# Editing an antibody Fv against a bacterial HMA domain-containing protein

The target, an HMA domain-containing protein: MALKLKVPNIACEGCAETITESIHTMEPDAKVEVDVQAKTVTVESTASEESIKQSIVAAGYEIEGYQ

The starting Fv, with heavy (HC) and light (LC) chains each numbered sequentially: VH: EVQLVESGGGLVQPDGSLRLSCAVSGYSISIGLPMNWIRQAPGKGLEWVASVWPSGTTFYNPSVKGRITISRDDSKNTFYLQMNSLRAEDTAVYYCARRVRTSSGESKEVWGQGTLVTVSS VL: DIQLTQSPSSLSASVGDRVTITCRASQSLFHPGVNFLNWYQQKPGKAPKLLIYAADKLESGVPSRFSGSGSGTDFTLTISSLQPEDFATYYCQQKFDYPQTFGQGTKVEIK

A model of the two together, with the target as the first chain:
Amino acid sequence: MALKLKVPNIACEGCAETITESIHTMEPDAKVEVDVQAKTVTVESTASEESIKQSIVAAGYEIEGYQ
Amino acid sequence: EVQLVESGGGLVQPDGSLRLSCAVSGYSISIGLPMNWIRQAPGKGLEWVASVWPSGTTFYNPSVKGRITISRDDSKNTFYLQMNSLRAEDTAVYYCARRVRTSSGESKEVWGQGTLVTVSS
Amino acid sequence: DIQLTQSPSSLSASVGDRVTITCRASQSLFHPGVNFLNWYQQKPGKAPKLLIYAADKLESGVPSRFSGSGSGTDFTLTISSLQPEDFATYYCQQKFDYPQTFGQGTKVEIK
Repeated sequence: MALKLKVPNIACEGCAETITESIHTMEPDAKVEVDVQAKTVTVESTASEESIKQSIVAAGYEIEGYQ
Repeated sequence: EVQLVESGGGLVQPDGSLRLSCAVSGYSISIGLPMNWIRQAPGKGLEWVASVWPSGTTFYNPSVKGRITISRDDSKNTFYLQMNSLRAEDTAVYYCARRVRTSSGESKEVWGQGTLVTVSS
Repeated sequence: DIQLTQSPSSLSASVGDRVTITCRASQSLFHPGVNFLNWYQQKPGKAPKLLIYAADKLESGVPSRFSGSGSGTDFTLTISSLQPEDFATYYCQQKFDYPQTFGQGTKVEIK
């Protein structure tokens, strides 16, 4: 099941790399797509929605909602 | 194992055109992080050329904007760099690079071997 | 555009020496808790190899004698004990903003 989140403080390629690595530290098999222009993160994983959100927040990024 | 292989380089005359390819194996280009093209003139430093994201969004170095177009073909798992109106200063080795996740779960940045473009009259 | 200035441009060192290379950015590379500064090693005729990302994080497979430090605008690459295979050119790179940019390089030569 794919989770798509709005992450408004994404600005750059470095942001995308940071978010992706944080999610993969928790769930190595997750498929992560970051859209820098739309400022969204899409995650396909068996991990819980809350765990994924916590990984993004732990990386220093804000979640404003669902896409 | 993930591999990136550049091709399409060669000798071209000023104002000529050339299309470079970056073929990706062992990883799907339709997801993940952007592909970057970086170049290096002989004896010089590294210069970022362009990026293309899985969404299709592109970014270009101002020094090449309007003359170079980056694109992708997901069905061939390949990225392209279309180079037009070539000049002597475009002479360089061109690399493609991206961050990938290997089959063992390791996250790493992978570079191709490079392809040489020589622009001379 | 963000300019990166490396110092020194070249240095000579002996095996076993501690080597430091600096990279100064024309503006801060800090964005929420991370500095978007990478370090690369390049040997003649080869593609660059990523050593350090996010200013201080070691890339997988890179020896622990390499380390990165710094924040904001001032960054350092350190090789704690130089080995024969470490003679190369080193580049810093920022992925904070487009256009991405590299420092001019630092060549590390055998003394």

However plausible, all structures and binding effects here were predicted rather than measured.

## 1. HC p.Leu33Ile/HC p.Pro34Met/LC p.Phe36Val

In CDR-H1, HC Leu33 touched target Ala16 and Glu17, and HC Pro34 touched target Glu13. In CDR-L1, LC Phe36 covered target Cys12, Gly14 and Cys15. The binder bearing these edits was predicted to underperform the starting design, which remained the baseline. No reliable pose emerged, and no single edit could be blamed.

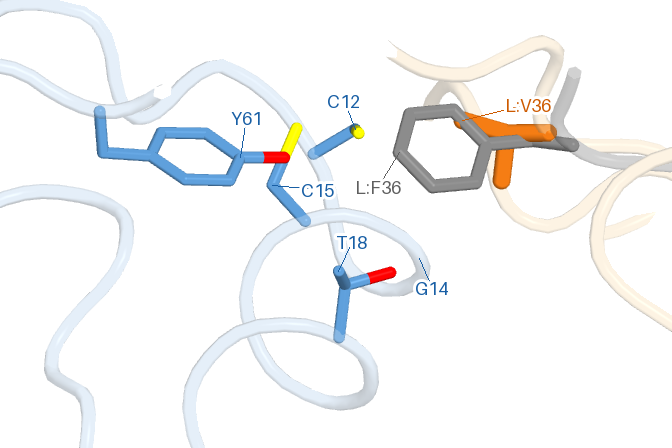
LC p.Phe36Val near target Cys12, Gly14 and Cys15, with the old side chain gray, the new one orange and target residues blue. Each close-up shows one of several predicted models, with close polar atoms joined by dashes; a bond that most other predictions lack is treated as absent in the text.

## 2. LC p.Val34His

LC Val34, in CDR-L1, had no lasting target contact. The p.Val34His variant was a better predicted binder and became the baseline. Histidine packed against target Thr18 and hydrogen-bonded to the backbone of target Ala59, while HC Phe59 gained contact with target Val36. This edge of the site may have suited a polar side chain better than valine.

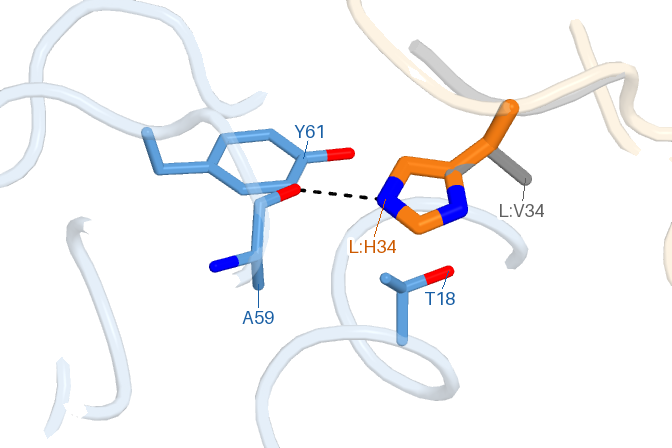
LC p.Val34His near target Thr18, Ala59 and Tyr61.

## 3. LC p.Phe36Trp

LC Phe36 lay over target Cys12, Gly14 and Cys15, where a helix begins. For the p.Phe36Trp variant, computed binding strength shrank, and the edit was dropped. Its pose was uncertain, but since the earlier valine variant also fared worse, phenylalanine's size and shape may have matched this patch.

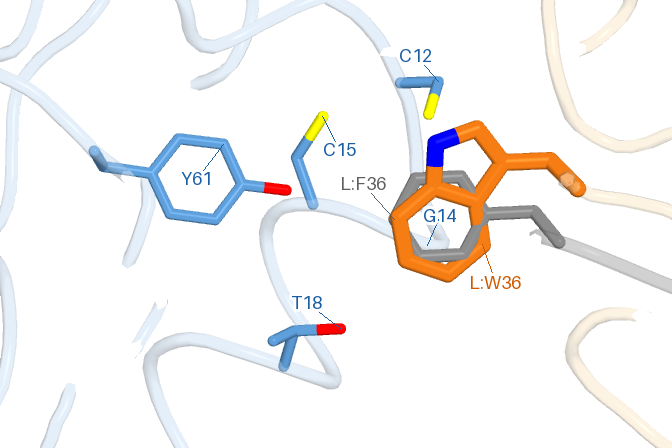
LC p.Phe36Trp near target Cys12, Gly14 and Cys15.

## 4. HC p.Leu33Arg/HC p.Thr57Ser/LC p.Asp97Tyr

HC Leu33 rested on target Ala16 and Glu17, HC Thr57 (CDR-H2) hydrogen-bonded to target Gln37, and LC Asp97 (CDR-L3) grazed target Cys12. The binder bearing these edits was predicted to underperform the baseline badly and was discarded. Without a dependable pose, the cause stayed unclear.

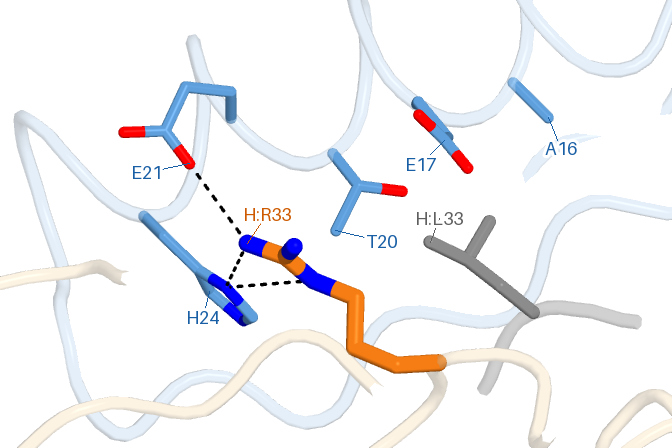
HC p.Leu33Arg near target Ala16, Glu17 and Glu21.

## 5. HC p.Leu33Phe

HC Leu33 met the target helix at Ala16 and Glu17. The p.Leu33Phe variant was a worse predicted binder, so the baseline stood. The ring touched target Thr20 instead. HC Ser107 gained a hydrogen bond to target Glu21, but packing against target Glu17, Val34 and Val36 was lost elsewhere. The rigid ring may have displaced its neighbours.

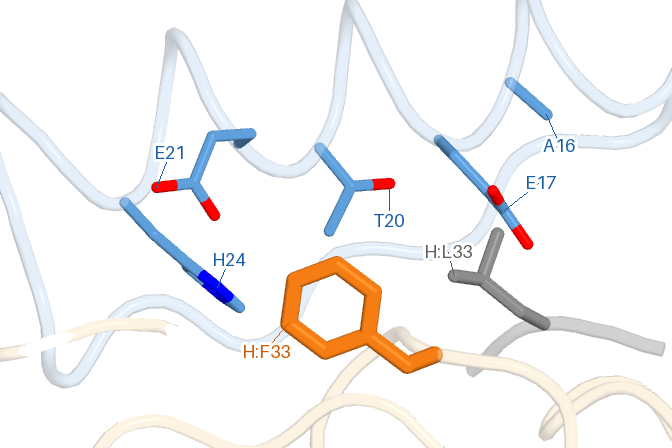
HC p.Leu33Phe near target Ala16, Glu17 and Thr20.

## 6. HC p.Ile31Tyr/HC p.Trp53Phe

HC Ile31 (CDR-H1) touched target Lys31, while HC Trp53 (CDR-H2) spanned target Cys12, Glu13, Ala16, Val34 and Val36. For this variant, modelled binding strength grew, and both edits joined the baseline.

Tyrosine kept the Lys31 contact, and phenylalanine kept only Val36. HC Ser55 gained hydrogen bonds to target Glu33 and Asp35, although HC Thr57 lost its bond to target Gln37. A smaller ring perhaps let CDR-H2 settle against the target's strand, but neither edit was tested alone.

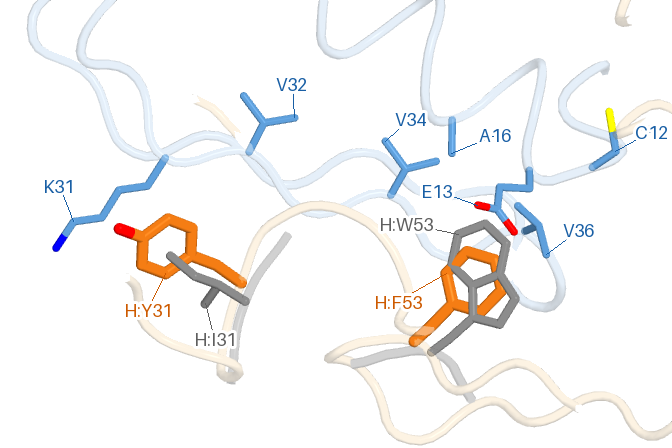
HC p.Ile31Tyr/HC p.Trp53Phe near target Lys31, Ala16 and Val36.

## 7. HC p.Arg101Lys/LC p.Tyr98Arg

HC Arg101 (CDR-H3) packed against target His24 and Pro28 and hydrogen-bonded to the latter's backbone. LC Tyr98 (CDR-L3) brushed target Cys12, Glu13 and Val36. The binder bearing both edits was predicted to fall far below the baseline and was dropped. No trustworthy pose formed. Lysine keeps arginine's charge but lacks its flat, multi-donor tip, though losing the tyrosine ring could equally have mattered.

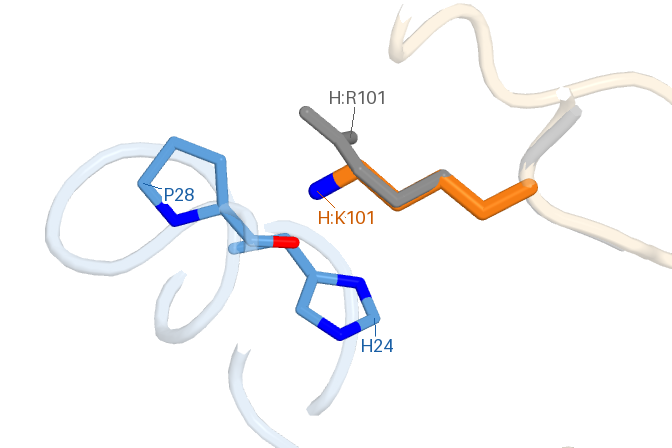
HC p.Arg101Lys near target His24 and Pro28, superposed on the baseline's pose.

## 8. LC p.His34Asn/LC p.Asp97Pro/LC p.Tyr98Pro

LC His34 contacted target Thr18 and Ala59, while LC Asp97 and LC Tyr98 lightly touched the region around target Cys12. This variant was a far worse predicted binder and was set aside. Its placement was unresolved. Consecutive prolines restrict a backbone and may have distorted CDR-L3.

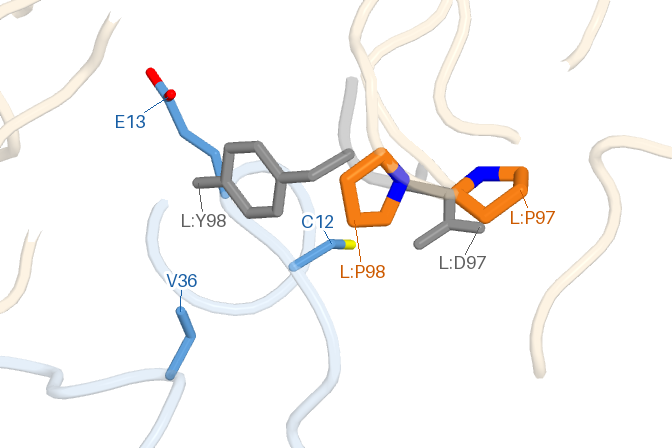
LC p.Asp97Pro/LC p.Tyr98Pro near target Cys12, Glu13 and Val36, superposed on the baseline's pose.

## 9. HC p.Pro54Gln/HC p.Arg99Leu/LC p.Pro32Asp

HC Pro54 (CDR-H2) touched target Glu33, HC Arg99 (CDR-H3) touched target Glu17, and LC Pro32 (CDR-L1) touched target Gly60 and Tyr61. For this variant, computed binding strength shrank sharply, leaving the baseline unchanged. There was no reliable pose to inspect. Removing prolines may have loosened the loops, and a more negative binder may have suited the acidic surface poorly.

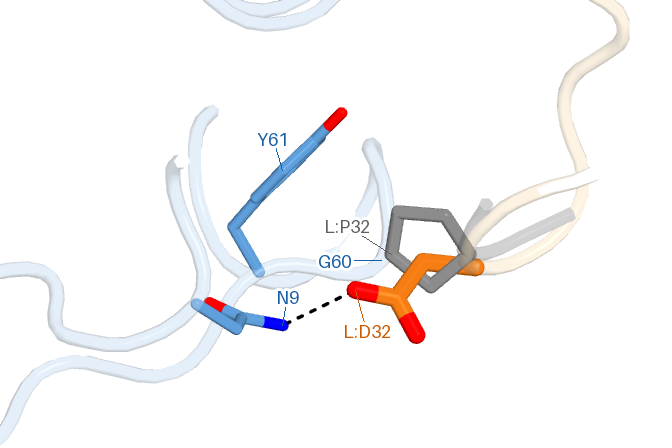
LC p.Pro32Asp near target Asn9, Gly60 and Tyr61.

## 10. HC p.Leu33Gln/HC p.Thr57Glu/LC p.Gly33Arg

HC Leu33 lay against target Ala16 and Glu17. HC Thr57 hydrogen-bonded to target Asp35 and touched Gln37, while LC Gly33 (CDR-L1) had no persistent contact. The binder bearing these edits was predicted to outperform the baseline and replaced it.

Glutamine packed on target Glu17 and Thr20, hydrogen-bonding to Glu21 and the Glu17 backbone. Glutamate bonded to the target's Gln37 side chain and the backbones of Val36 and Gln37, while arginine reached target Gly60. HC Ser51 also gained a bond to target Glu13. Together, these contacts probably outweighed HC Ser55's lost hydrogen bonds and the glutamate's closeness to the like charge of target Asp35.

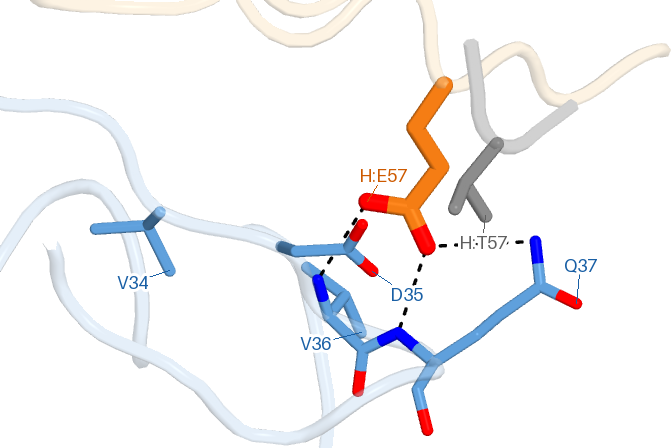
HC p.Thr57Glu near target Asp35, Val36 and Gln37.

## 11. LC p.Phe96Ala

LC Phe96, in CDR-L3, only skimmed target Cys12. The p.Phe96Ala variant was a better predicted binder and became the baseline. Alanine's contact was just as faint, but LC Tyr98 now packed against target Cys12, and HC Pro34 against target Glu17. Removing bulk may have let other residues seat more closely.

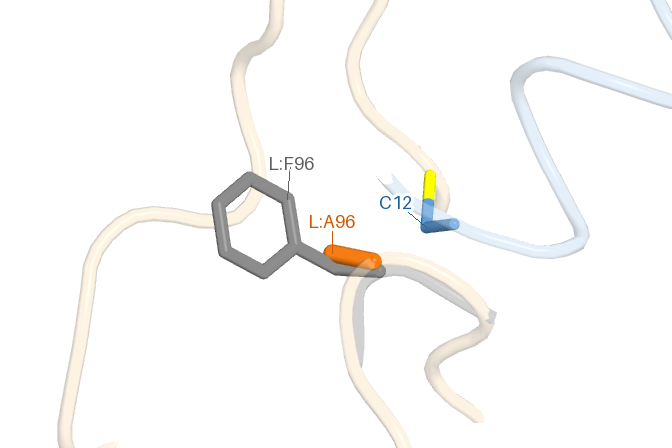
LC p.Phe96Ala near target Cys12.

## 12. LC p.His34Asn

LC His34 packed against target Thr18 and Tyr61 and hydrogen-bonded to the Ala59 backbone. For the p.His34Asn variant, predicted binding strength persisted at about the same level, and the baseline kept histidine. Asparagine merely brushed Thr18, and LC His31 lost its bond to target Asn9. New packing, by LC His31 on target Cys15 and LC Phe36 on Thr18, may have compensated. This also pointed toward the prolines as the trouble in variant 8.

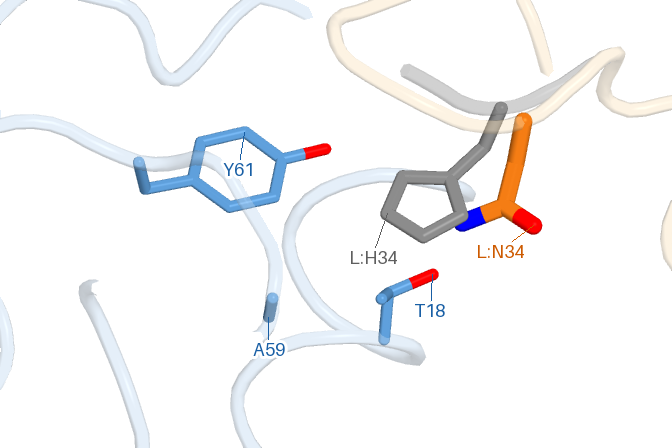
LC p.His34Asn near target Thr18, Ala59 and Tyr61.

## 13. HC p.Pro34Asn/HC p.Arg99Tyr/LC p.Lys95Tyr

HC Pro34 touched target Glu13 and Glu17, and HC Arg99 touched target Glu21. LC Lys95 (CDR-L3) formed salt bridges with Glu13 and Glu17. The binder bearing these edits was predicted to underperform the baseline by a wide margin and was discarded.

Asparagine hydrogen-bonded to Glu13, and HC Tyr99 still touched Glu21. LC Tyr95 retained a backbone bond to target Gly14 but could not form salt bridges, and HC Gln33 lost hold of Glu17. Losing positive charge beside these glutamates was a likely cause, though it was not isolated.

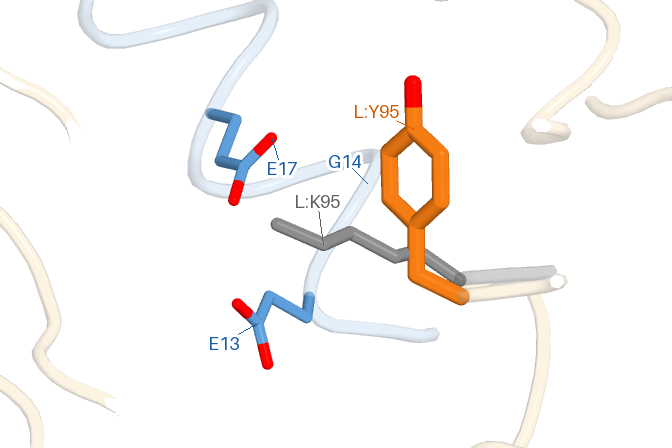
LC p.Lys95Tyr near target Glu13, Gly14 and Glu17.

## 14. HC p.Asn36Asp/HC p.Phe53Ala/LC p.Pro32Gly

HC Asn36 (CDR-H1) hydrogen-bonded to target Glu13, HC Phe53 covered target Glu13, Ala16 and Val36, and LC Pro32 touched target Tyr61. This variant was a much worse predicted binder and was dropped. No credible pose emerged. Aspartate could have repelled Glu13, alanine could have left a cavity, and glycine could have slackened CDR-L1.

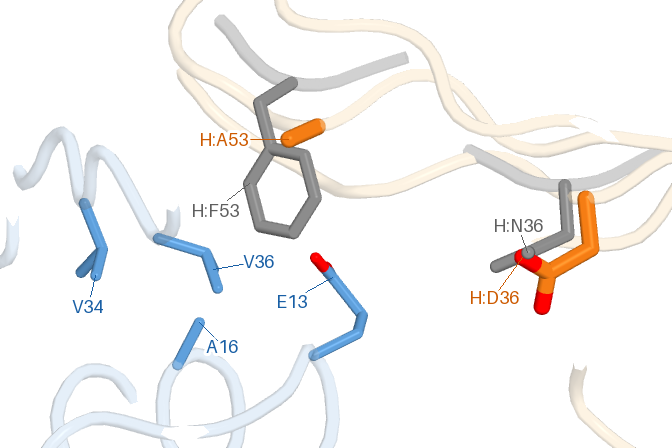
HC p.Asn36Asp/HC p.Phe53Ala near target Glu13, Ala16 and Val36.

## 15. HC p.Ser55Asp/LC p.Asp97Ile/LC p.Tyr98Ile

HC Ser55 skirted the target strand from Glu33 to Asp35, and LC Asp97 grazed target Cys12. LC Tyr98 packed on Cys12 and hydrogen-bonded to target Glu13. For this variant, modelled binding strength shrank, so the baseline stood.

Neither isoleucine held a contact, and the new aspartate sat near target Asp35. HC Tyr31 gained contacts, but HC Gly32 lost its backbone bond to target Val32. Charge repulsion and the missing tyrosine plausibly both contributed.

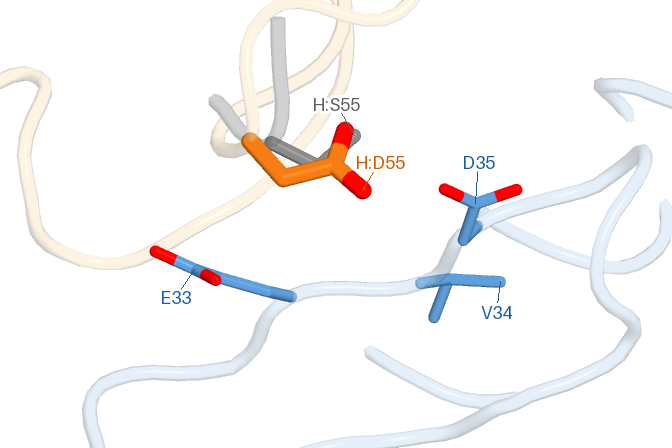
HC p.Ser55Asp near target Glu33, Val34 and Asp35.

## 16. HC p.Ser51Tyr

HC Ser51, in CDR-H2, hydrogen-bonded to target Glu13. The binder bearing p.Ser51Tyr was predicted to underperform the baseline severely and was not kept. Tyrosine pressed against Glu13 without that bond, and HC Pro34, HC Phe53 and HC Glu57 each lost an interaction. The position probably had too little room for a ring.

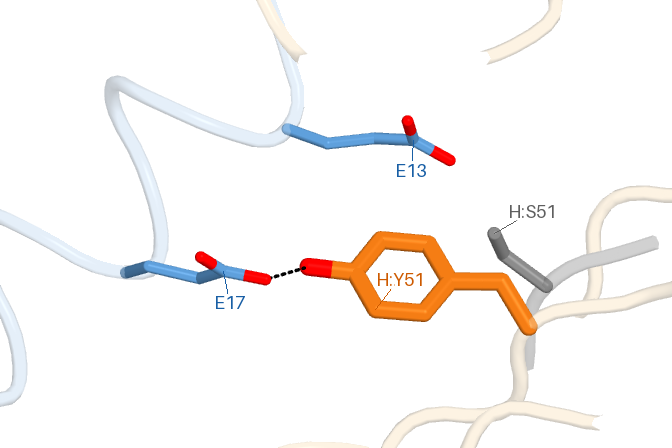
HC p.Ser51Tyr near target Glu13 and Glu17.

## What the predictions favor

Variant 11 was the best design, predicted to bind far better than the start. It carried HC p.Ile31Tyr/p.Leu33Gln/p.Trp53Phe/p.Thr57Glu and LC p.Gly33Arg/p.Val34His/p.Phe96Ala.

Its sequence: VH: EVQLVESGGGLVQPDGSLRLSCAVSGYSISYGQPMNWIRQAPGKGLEWVASVFPSGETFYNPSVKGRITISRDDSKNTFYLQMNSLRAEDTAVYYCARRVRTSSGESKEVWGQGTLVTVSS VL: DIQLTQSPSSLSASVGDRVTITCRASQSLFHPRHNFLNWYQQKPGKAPKLLIYAADKLESGVPSRFSGSGSGTDFTLTISSLQPEDFATYYCQQKADYPQTFGQGTKVEIK

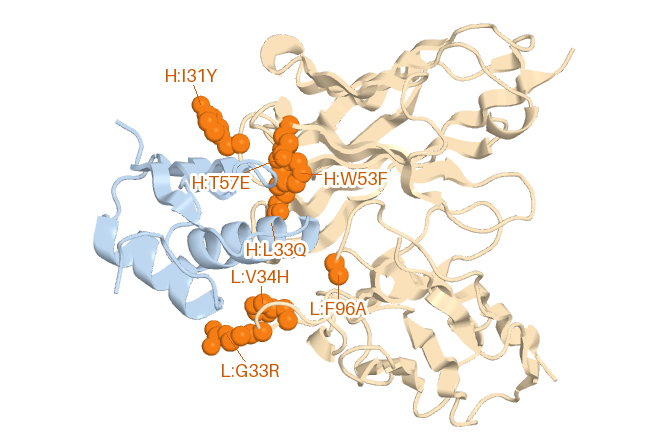
The final complex, with the target pale blue, the binder pale orange and side chains that differ from the start as orange spheres.

The predictions favored positive charges and hydrogen-bond donors along the target's acidic helix. LC Lys95 paired with target Glu13 and Glu17, while HC Asn36, HC Ser51, LC Tyr98 and LC Gln100 ringed Glu13. HC Gln33, HC Arg101 and HC Ser107 engaged target Glu21.

They also favored phenylalanine at LC 36, over the target's cysteines, and at HC 53, against target Ala16 and Val36. At the edges, the modelled interface suited a long polar side chain at HC 57, histidine or asparagine at LC 34, and a small residue at LC 96.

The clearest things to avoid were extra bulk at HC 51 or LC 36 and phenylalanine at HC 33. More tentatively, because these edits came in groups, the predictions argued against removing positive charges, adding aspartates beside target acids, and adding or removing loop prolines.